# Editing a nanobody against the helical face of SUS1

A tyrosine sits in the middle of a helical patch on SUS1, a transcription and mRNA export factor, here from Chytridiomycetes. Around it lie a small alanine, glutamines and several charged side chains. Our binder is a nanobody (VHH) modelled against this patch. Every structure and binding effect described here is computed rather than measured.

Target sequence: MFQDKNSLHSVIDQKLIRSGEKDRLKEYLRQRLIECGWRDQMKAYAKQVITSRPHEQLNVDDLIQEITPKGRAMVPENVKADLLLRIQKTLQEQDVS

Starting nanobody: QVQLVESGGGLVQAGGSLRLSCAASGFTFSTNVMWWYRQAPGKEREWVAAISENGSDKWYADSVKGRFTISRDNAKNTVYLQMNSLKPEDTAVYYCNVIKIGKTGGSDEYWGQGTQVTVSA

Co-folded model of the target and the binder:
Amino acid sequence: MFQDKNSLHSVIDQKLIRSGEKDRLKEYLRQRLIECGWRDQMKAYAKQVITSRPHEQLNVDDLIQEITPKGRAMVPENVKADLLLRIQKTLQEQDVS
Amino acid sequence: QVQLVESGGGLVQAGGSLRLSCAASGFTFSTNVMWWYRQAPGKEREWVAAISENGSDKWYADSVKGRFTISRDNAKNTVYLQMNSLKPEDTAVYYCNVIKIGKTGGSDEYWGQGTQVTVSA
């Protein structure tokens, strides 16, 4: 049975959930982002956003919209590569069994 | 127009110290977070430190915590990076950076030309 790319992503996601590895991968990513300083970078950027806006124009949804694209851009490429490698290893272990 | 000029780089032996400076002009310095980055040959540029507009908050990459100290002098429009206990892996071009956020939410990044720091074994 052939599946499109969106169906493959859903199958991969369900495999990660069923094996309990999705939560482990999330915790791994969280720890790596803290270790590489991403969390502190984001705190500093959020400070700049807050300081740059008039007080009466600041709300949480606007802040999130301003911060989210910058946060994605600040993730180091080696962290992304390491996460991908761990996902691939997890999927290979399921296929072997 | 925004200008950022780094200085204070040079050649130093491992275990030594350097103090970098970044002179800023063309924007309201005292209302902006200031940033330090570095880039070694063949590597992606990496964040080093940041300091809040009044200096009350300071943030550091784990690789430099306890060795580097960021500071600022708003009367001189200057941000500093005191680098102690230098290691060969600290060898890089060091850049200061500011991100100006527009009223409509857009942002512009400005970078200096950089100052070379070389740490010999």

Numbering runs sequentially along each chain, without an antibody numbering scheme. That tyrosine is the target's Y45, and the binder's W35, I99 and I101 all rest against it. Nearby, binder W47 and W59 cover more of the same helix, while D57, K65 and E109 form salt bridges with target K47, D40 and K70, respectively.

Each mutant is made from the working design, the best so far, and compared with it.

## A50→V/I101→L

A50→V/I101→L seems to hurt predicted binding badly. Binder A50, in CDR2, only grazes target A44, while I101, in CDR3, lies across target Y45, Q48, V49 and S52. The mutant has no reliable pose to inspect. Branched valine may crowd A44, but this pair alone cannot assign blame.

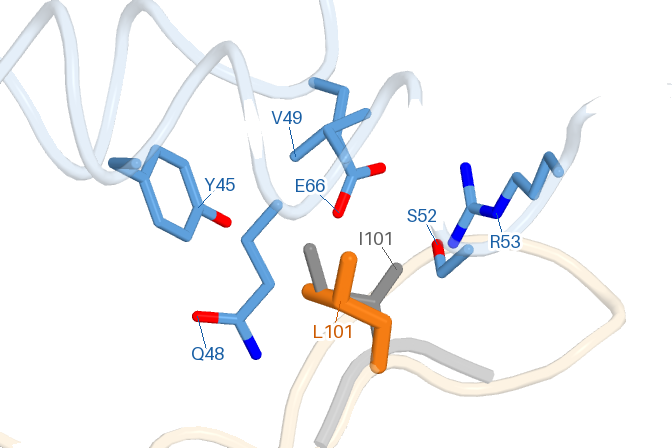
I101→L beside target Y45, Q48, V49 and S52, with the old side chain gray, the new one orange and target residues blue. Dashes in these pictures mark polar contacts in a single prediction; a bond that most other predictions lack is treated as absent in the text.

## V33→H/I101→Q

With V33→H/I101→Q, the modelled complex weakens sharply. V33, in CDR1, leans on target Q48 and shares a backbone hydrogen bond with it. The mutant puts polar groups in place of two hydrophobic side chains flanking Q48, and cannot be placed with confidence. Either edit could be responsible.

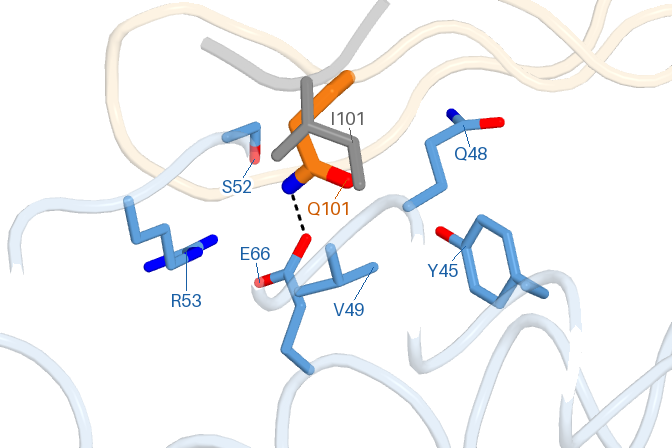
I101→Q with target Y45, Q48, V49 and S52.

## T31→G/W59→L

Introduced into this binder, T31→G/W59→L severely impairs predicted binding. T31, in CDR1, just brushes target Q48 and T51, whereas W59, in CDR2, spreads over D40, K43, A44 and K47. No dependable pose emerges. Losing the broad indole ring is the likelier cause, though the edits are not separated.

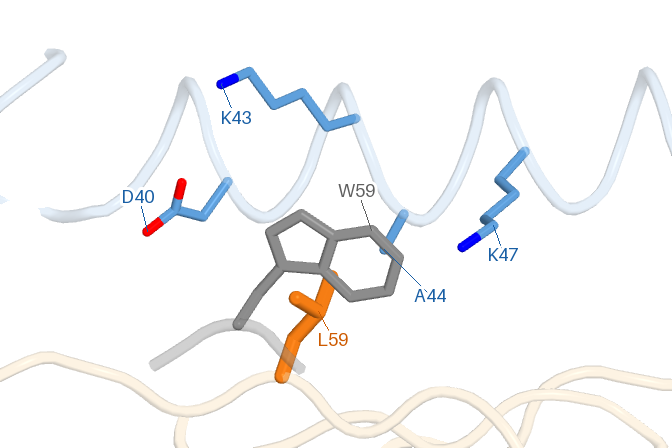
W59→L with target D40, K43, A44 and K47.

## E109→T

The E109→T mutant is predicted to bind about as well. The salt bridge from this CDR3 position to target K70 gives way to a glancing contact. The bridge seems dispensable, perhaps because water competes for exposed charges.

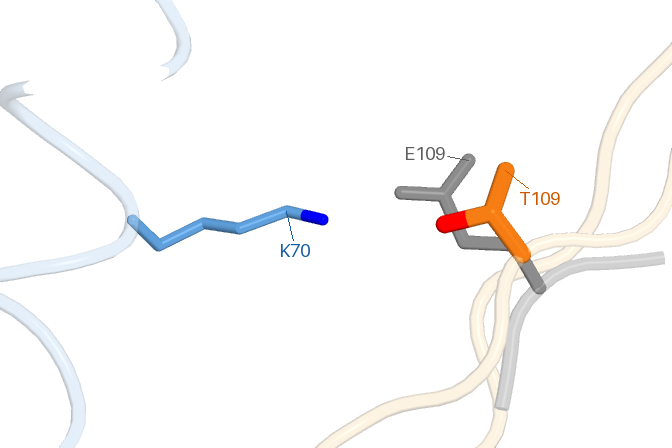
E109→T with target K70.

## S52→D/E53→Q

S52→D/E53→Q appears to help predicted binding. In CDR2, S52 already touches target K47, and aspartate keeps that contact while adding a salt bridge alongside the one from binder D57. Next door, E53 rests against target T51, and its replacement Q53 hydrogen-bonds to it. In effect, a negative charge moves to where a lysine can meet it, though either edit may supply the gain. This becomes the working design.

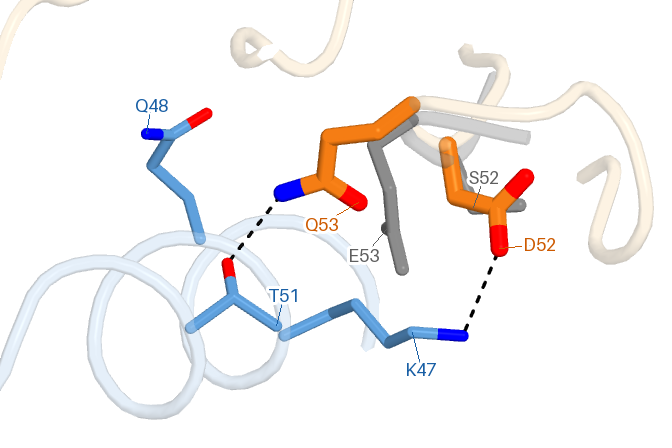
S52→D and E53→Q with target K47, Q48 and T51.

## I99→N/I101→Y

After I99→N/I101→Y, the modelled complex holds about as before. In CDR3, N99 keeps isoleucine's contact with target Y45 and adds a hydrogen bond to K70. Y101 leaves Y45, Q48 and V49 to lie against S52 and R53, hydrogen-bonding to the arginine. New polar contacts may offset the lost packing. The working design is unchanged.

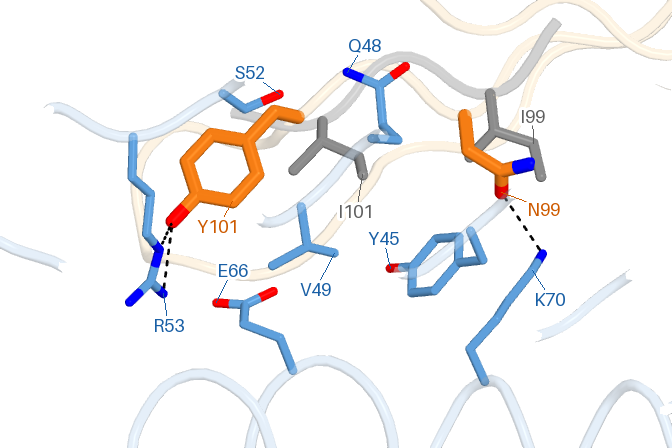
I99→N and I101→Y with target Y45, V49, R53 and K70.

## D52→S/D57→W

In this binder, D52→S/D57→W greatly impairs predicted binding. Both CDR2 aspartates that pair with target K47 are gone, and no convincing pose remains. The starting design manages with S52, which suggests that the trouble is losing the last acidic partner, adding tryptophan's bulk, or both.

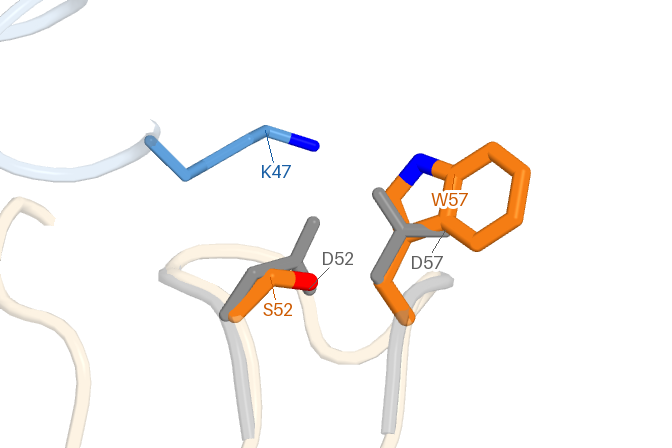
D52→S and D57→W near target K47, with the mutant laid onto the earlier design's pose.

## G102→Q/T104→L

The G102→Q/T104→L mutant is expected to bind about equally well. Neither original CDR3 residue touches the target consistently. Q102 only skims target R53, and L104 finds no lasting partner.

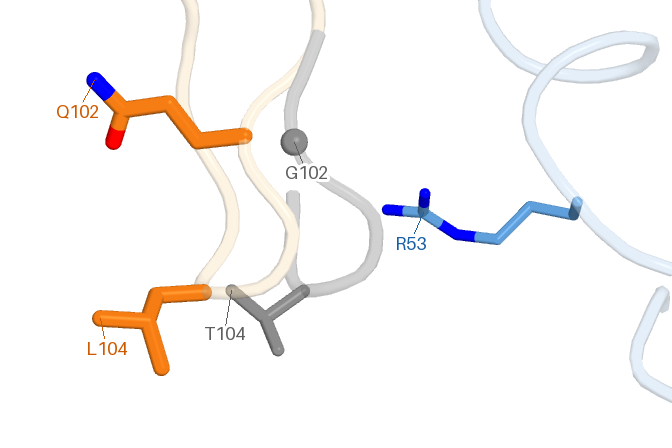
G102→Q and T104→L with target R53.

## T104→V

T104→V seems not to matter for predicted binding. Valine comes lightly against target R53 and E66, and binder G102 gains a backbone hydrogen bond to R53. These additions at the rim apparently count for little.

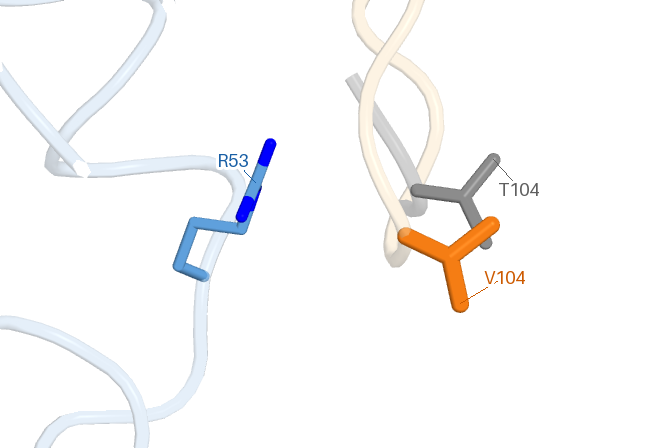
T104→V with target R53.

## G102→Q/G105→H

With G102→Q/G105→H, the computed complex stays about as strong. Q102 makes a backbone hydrogen bond to target R53, while H105, also in CDR3, brushes R53 and E66 just as glycine does. Elsewhere, binder D62 meets target E35 and binder I101 reaches R53, without a net benefit.

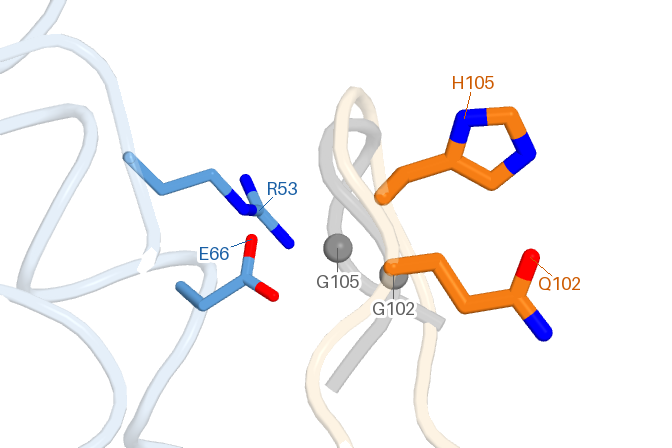
G102→Q and G105→H with target R53 and E66.

## G102→I

On its own, G102→I has no clear effect on predicted binding. The previously unengaged position again hydrogen-bonds to target R53 through its backbone. Glycine, glutamine and isoleucine can all do this, so the side chain seems incidental.

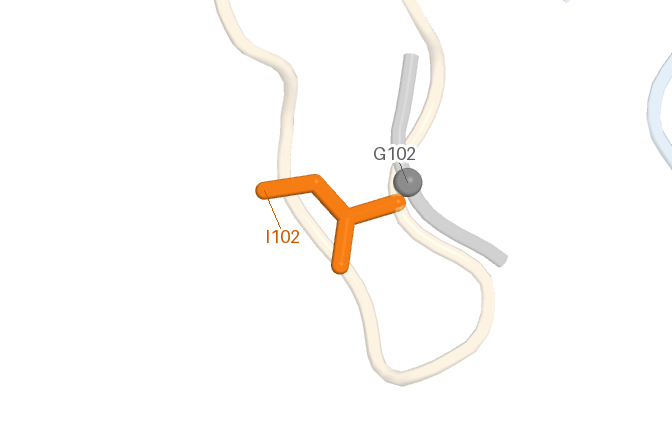
G102→I, with no target residue close enough to draw.

## G105→P/G106→S

The G105→P/G106→S mutant is modelled to bind about as well. G105 loses its faint contacts with target R53 and E66, and G106 its faint contact with E66. Even a rigid proline is tolerated, suggesting that this stretch of CDR3 carries little load. The working design still has only S52→D/E53→Q.

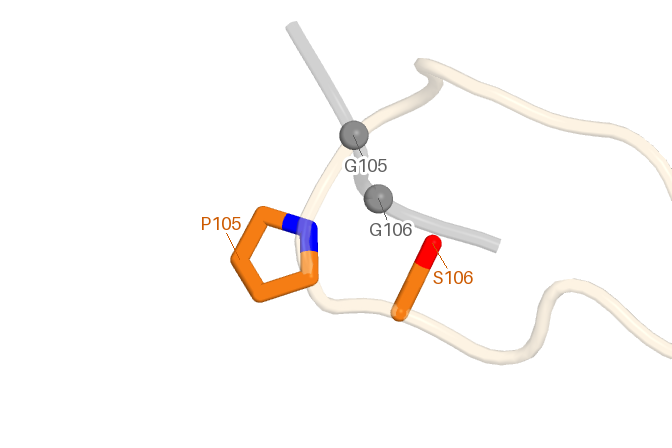
G105→P and G106→S, with the old binder laid onto the new pose and no target residue close enough to draw.

## W59→K

W59→K seems to do serious harm to predicted binding. In the working design, the ring covers target D40, K43 and A44, and with lysine there is no trustworthy pose. This single edit isolates the position. Together with the earlier leucine mutant, it suggests a need for a broad, flat side chain. Lysine also brings positive charge near target K43 and K47.

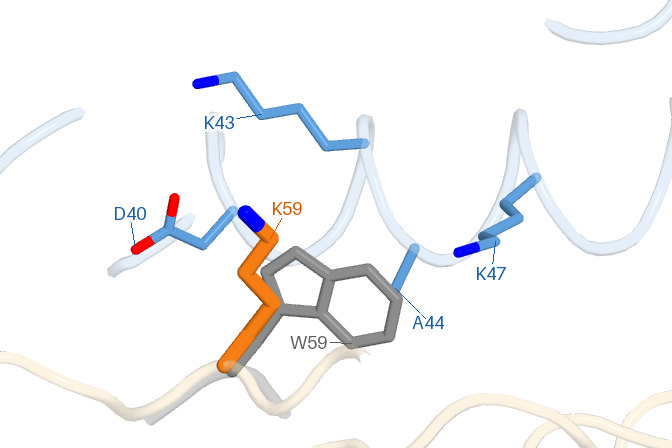
W59→K with target D40, K43, A44 and K47.

## A50→E/G105→N

Owing to A50→E/G105→N, the modelled complex weakens drastically. The originals make only light contacts, A50 with target A44 and G105 with R53 and E66, yet the mutant finds no secure pose. Since position 105 accepts histidine and proline, suspicion falls on E50, which would push a larger, charged group toward A44.

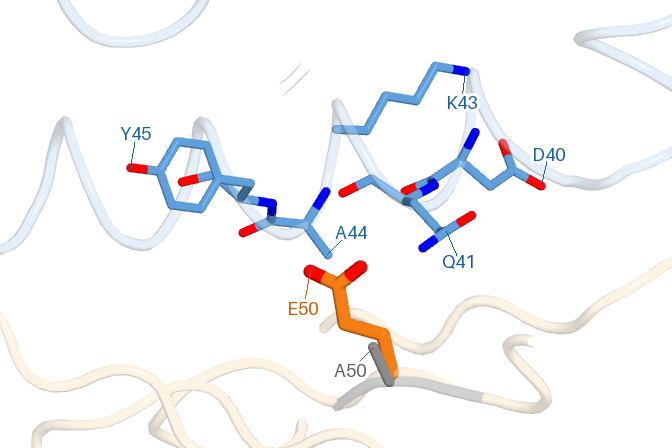
A50→E near target D40, Q41 and A44, with the mutant laid onto the earlier design's pose.

## I101→L

Introduced alone, I101→L improves predicted binding. Leucine keeps target Y45, Q48 and V49 but lets go of S52. Binder I99 gains a backbone hydrogen bond to Q48 and a contact with K70, while the bridge from binder K65 to target D40 disappears. Leucine's different branching may let CDR3 settle more comfortably, and it joins the working design.

This also points to A50→V as the problem in the first mutant, although CDR2 has changed since then.

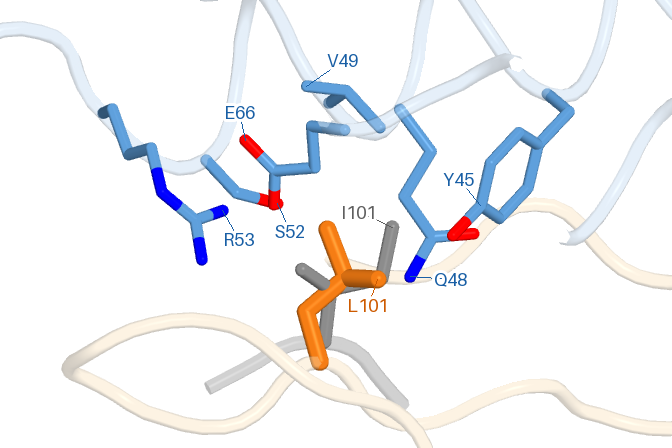
I101→L with target Y45, Q48, V49 and S52.

## I99→W/L101→W

The I99→W/L101→W mutant is predicted to bind far worse. W101 retains leucine's partners, but W99 lies against target K70 and M74, giving up Y45 and the backbone hydrogen bond to Q48. The bridge from binder K65 to target D40 returns without rescuing it. Two large rings may be more than the surface around Y45 can accommodate.

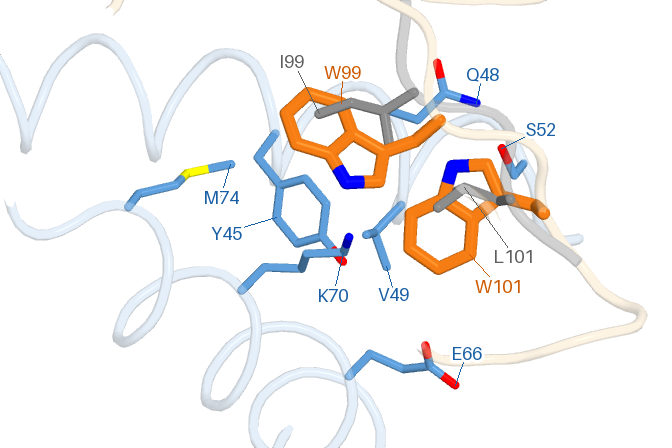
I99→W and L101→W with target Y45, Q48, V49, K70 and M74.

## V33→T/E109→D

V33→T/E109→D seems to help predicted binding. T33 stays against target Q48 but loses the backbone hydrogen bond, and the shorter D109 keeps the bridge to K70. Binder W59 regains target K47, and binder K65 pairs with target D40 again. However, binder N32 and Q53 lose their hydrogen bonds to Q48 and T51, and binder D62 approaches the like-charged D40. These mixed changes do not clearly explain the gain. Both edits enter the working design.

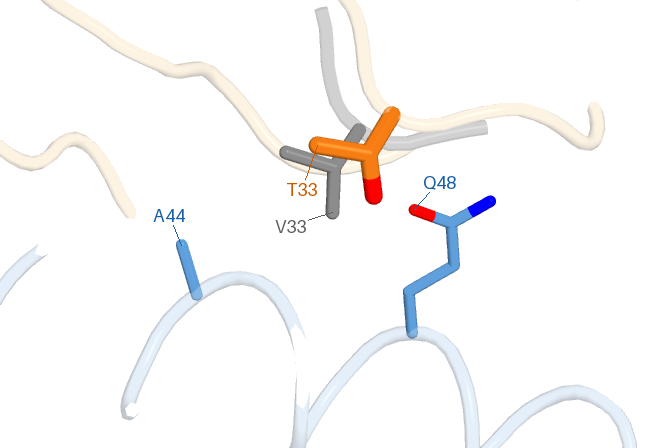
V33→T with target A44 and Q48.

## T33→L/D57→P

With T33→L/D57→P, the modelled complex weakens. L33 reaches target A44 as well as Q48, while P57 still touches K47 but cannot form aspartate's salt bridge. That loss is a plausible cause, though proline's rigidity or leucine's size could contribute. Neither edit is kept.

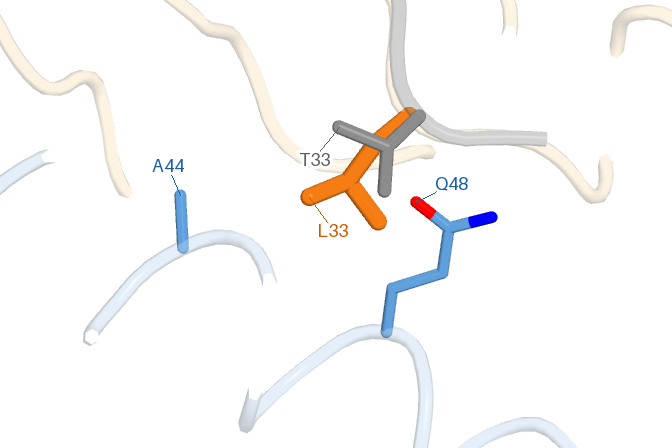
T33→L with target A44 and Q48.

## The final design

The best design overall carries V33→T/S52→D/E53→Q/I101→L/E109→D. It is predicted to bind far better than the start, with moderate confidence in the modelled interface.

Final nanobody: QVQLVESGGGLVQAGGSLRLSCAASGFTFSTNTMWWYRQAPGKEREWVAAIDQNGSDKWYADSVKGRFTISRDNAKNTVYLQMNSLKPEDTAVYYCNVIKLGKTGGSDDYWGQGTQVTVSA

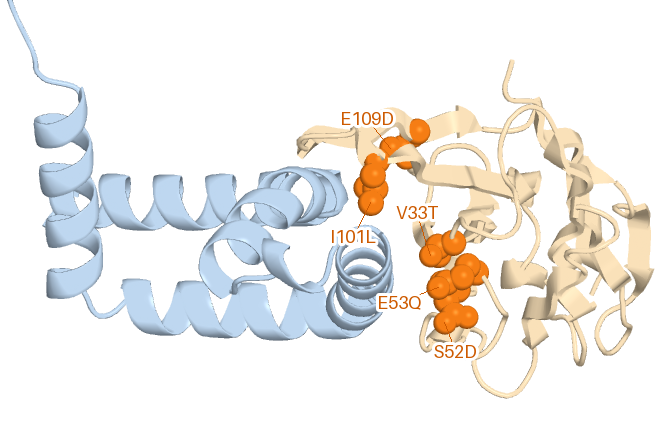
The final complex, with the target pale blue, the binder pale orange and side chains that differ from the start as orange spheres.

## What this target wants

The predictions favor aromatic cover along the target helix. Binder W59, lying over K43, A44 and K47, has the most direct support. Framework Y37 and W47 meet target Q41, W35 in CDR1 meets A44 and Y45, and E44 reaches the target's P76 to N78, but none of these four was varied.

Around target Y45, Q48 and V49, the models prefer medium-sized aliphatic side chains, isoleucine at binder position 99 and leucine at 101. Target K47 appears to want acidic partners at 52 and 57. Small residues are favored at 33, facing Q48, and at 50, facing A44. Aspartate at 109 pairs with target K70, though that bridge looks optional, and positions 102 and 104 to 106 tolerate varied edits without gain.

The predictions argue against replacing W59, enlarging A50, stripping the acids from around K47, or putting tryptophans at both 99 and 101.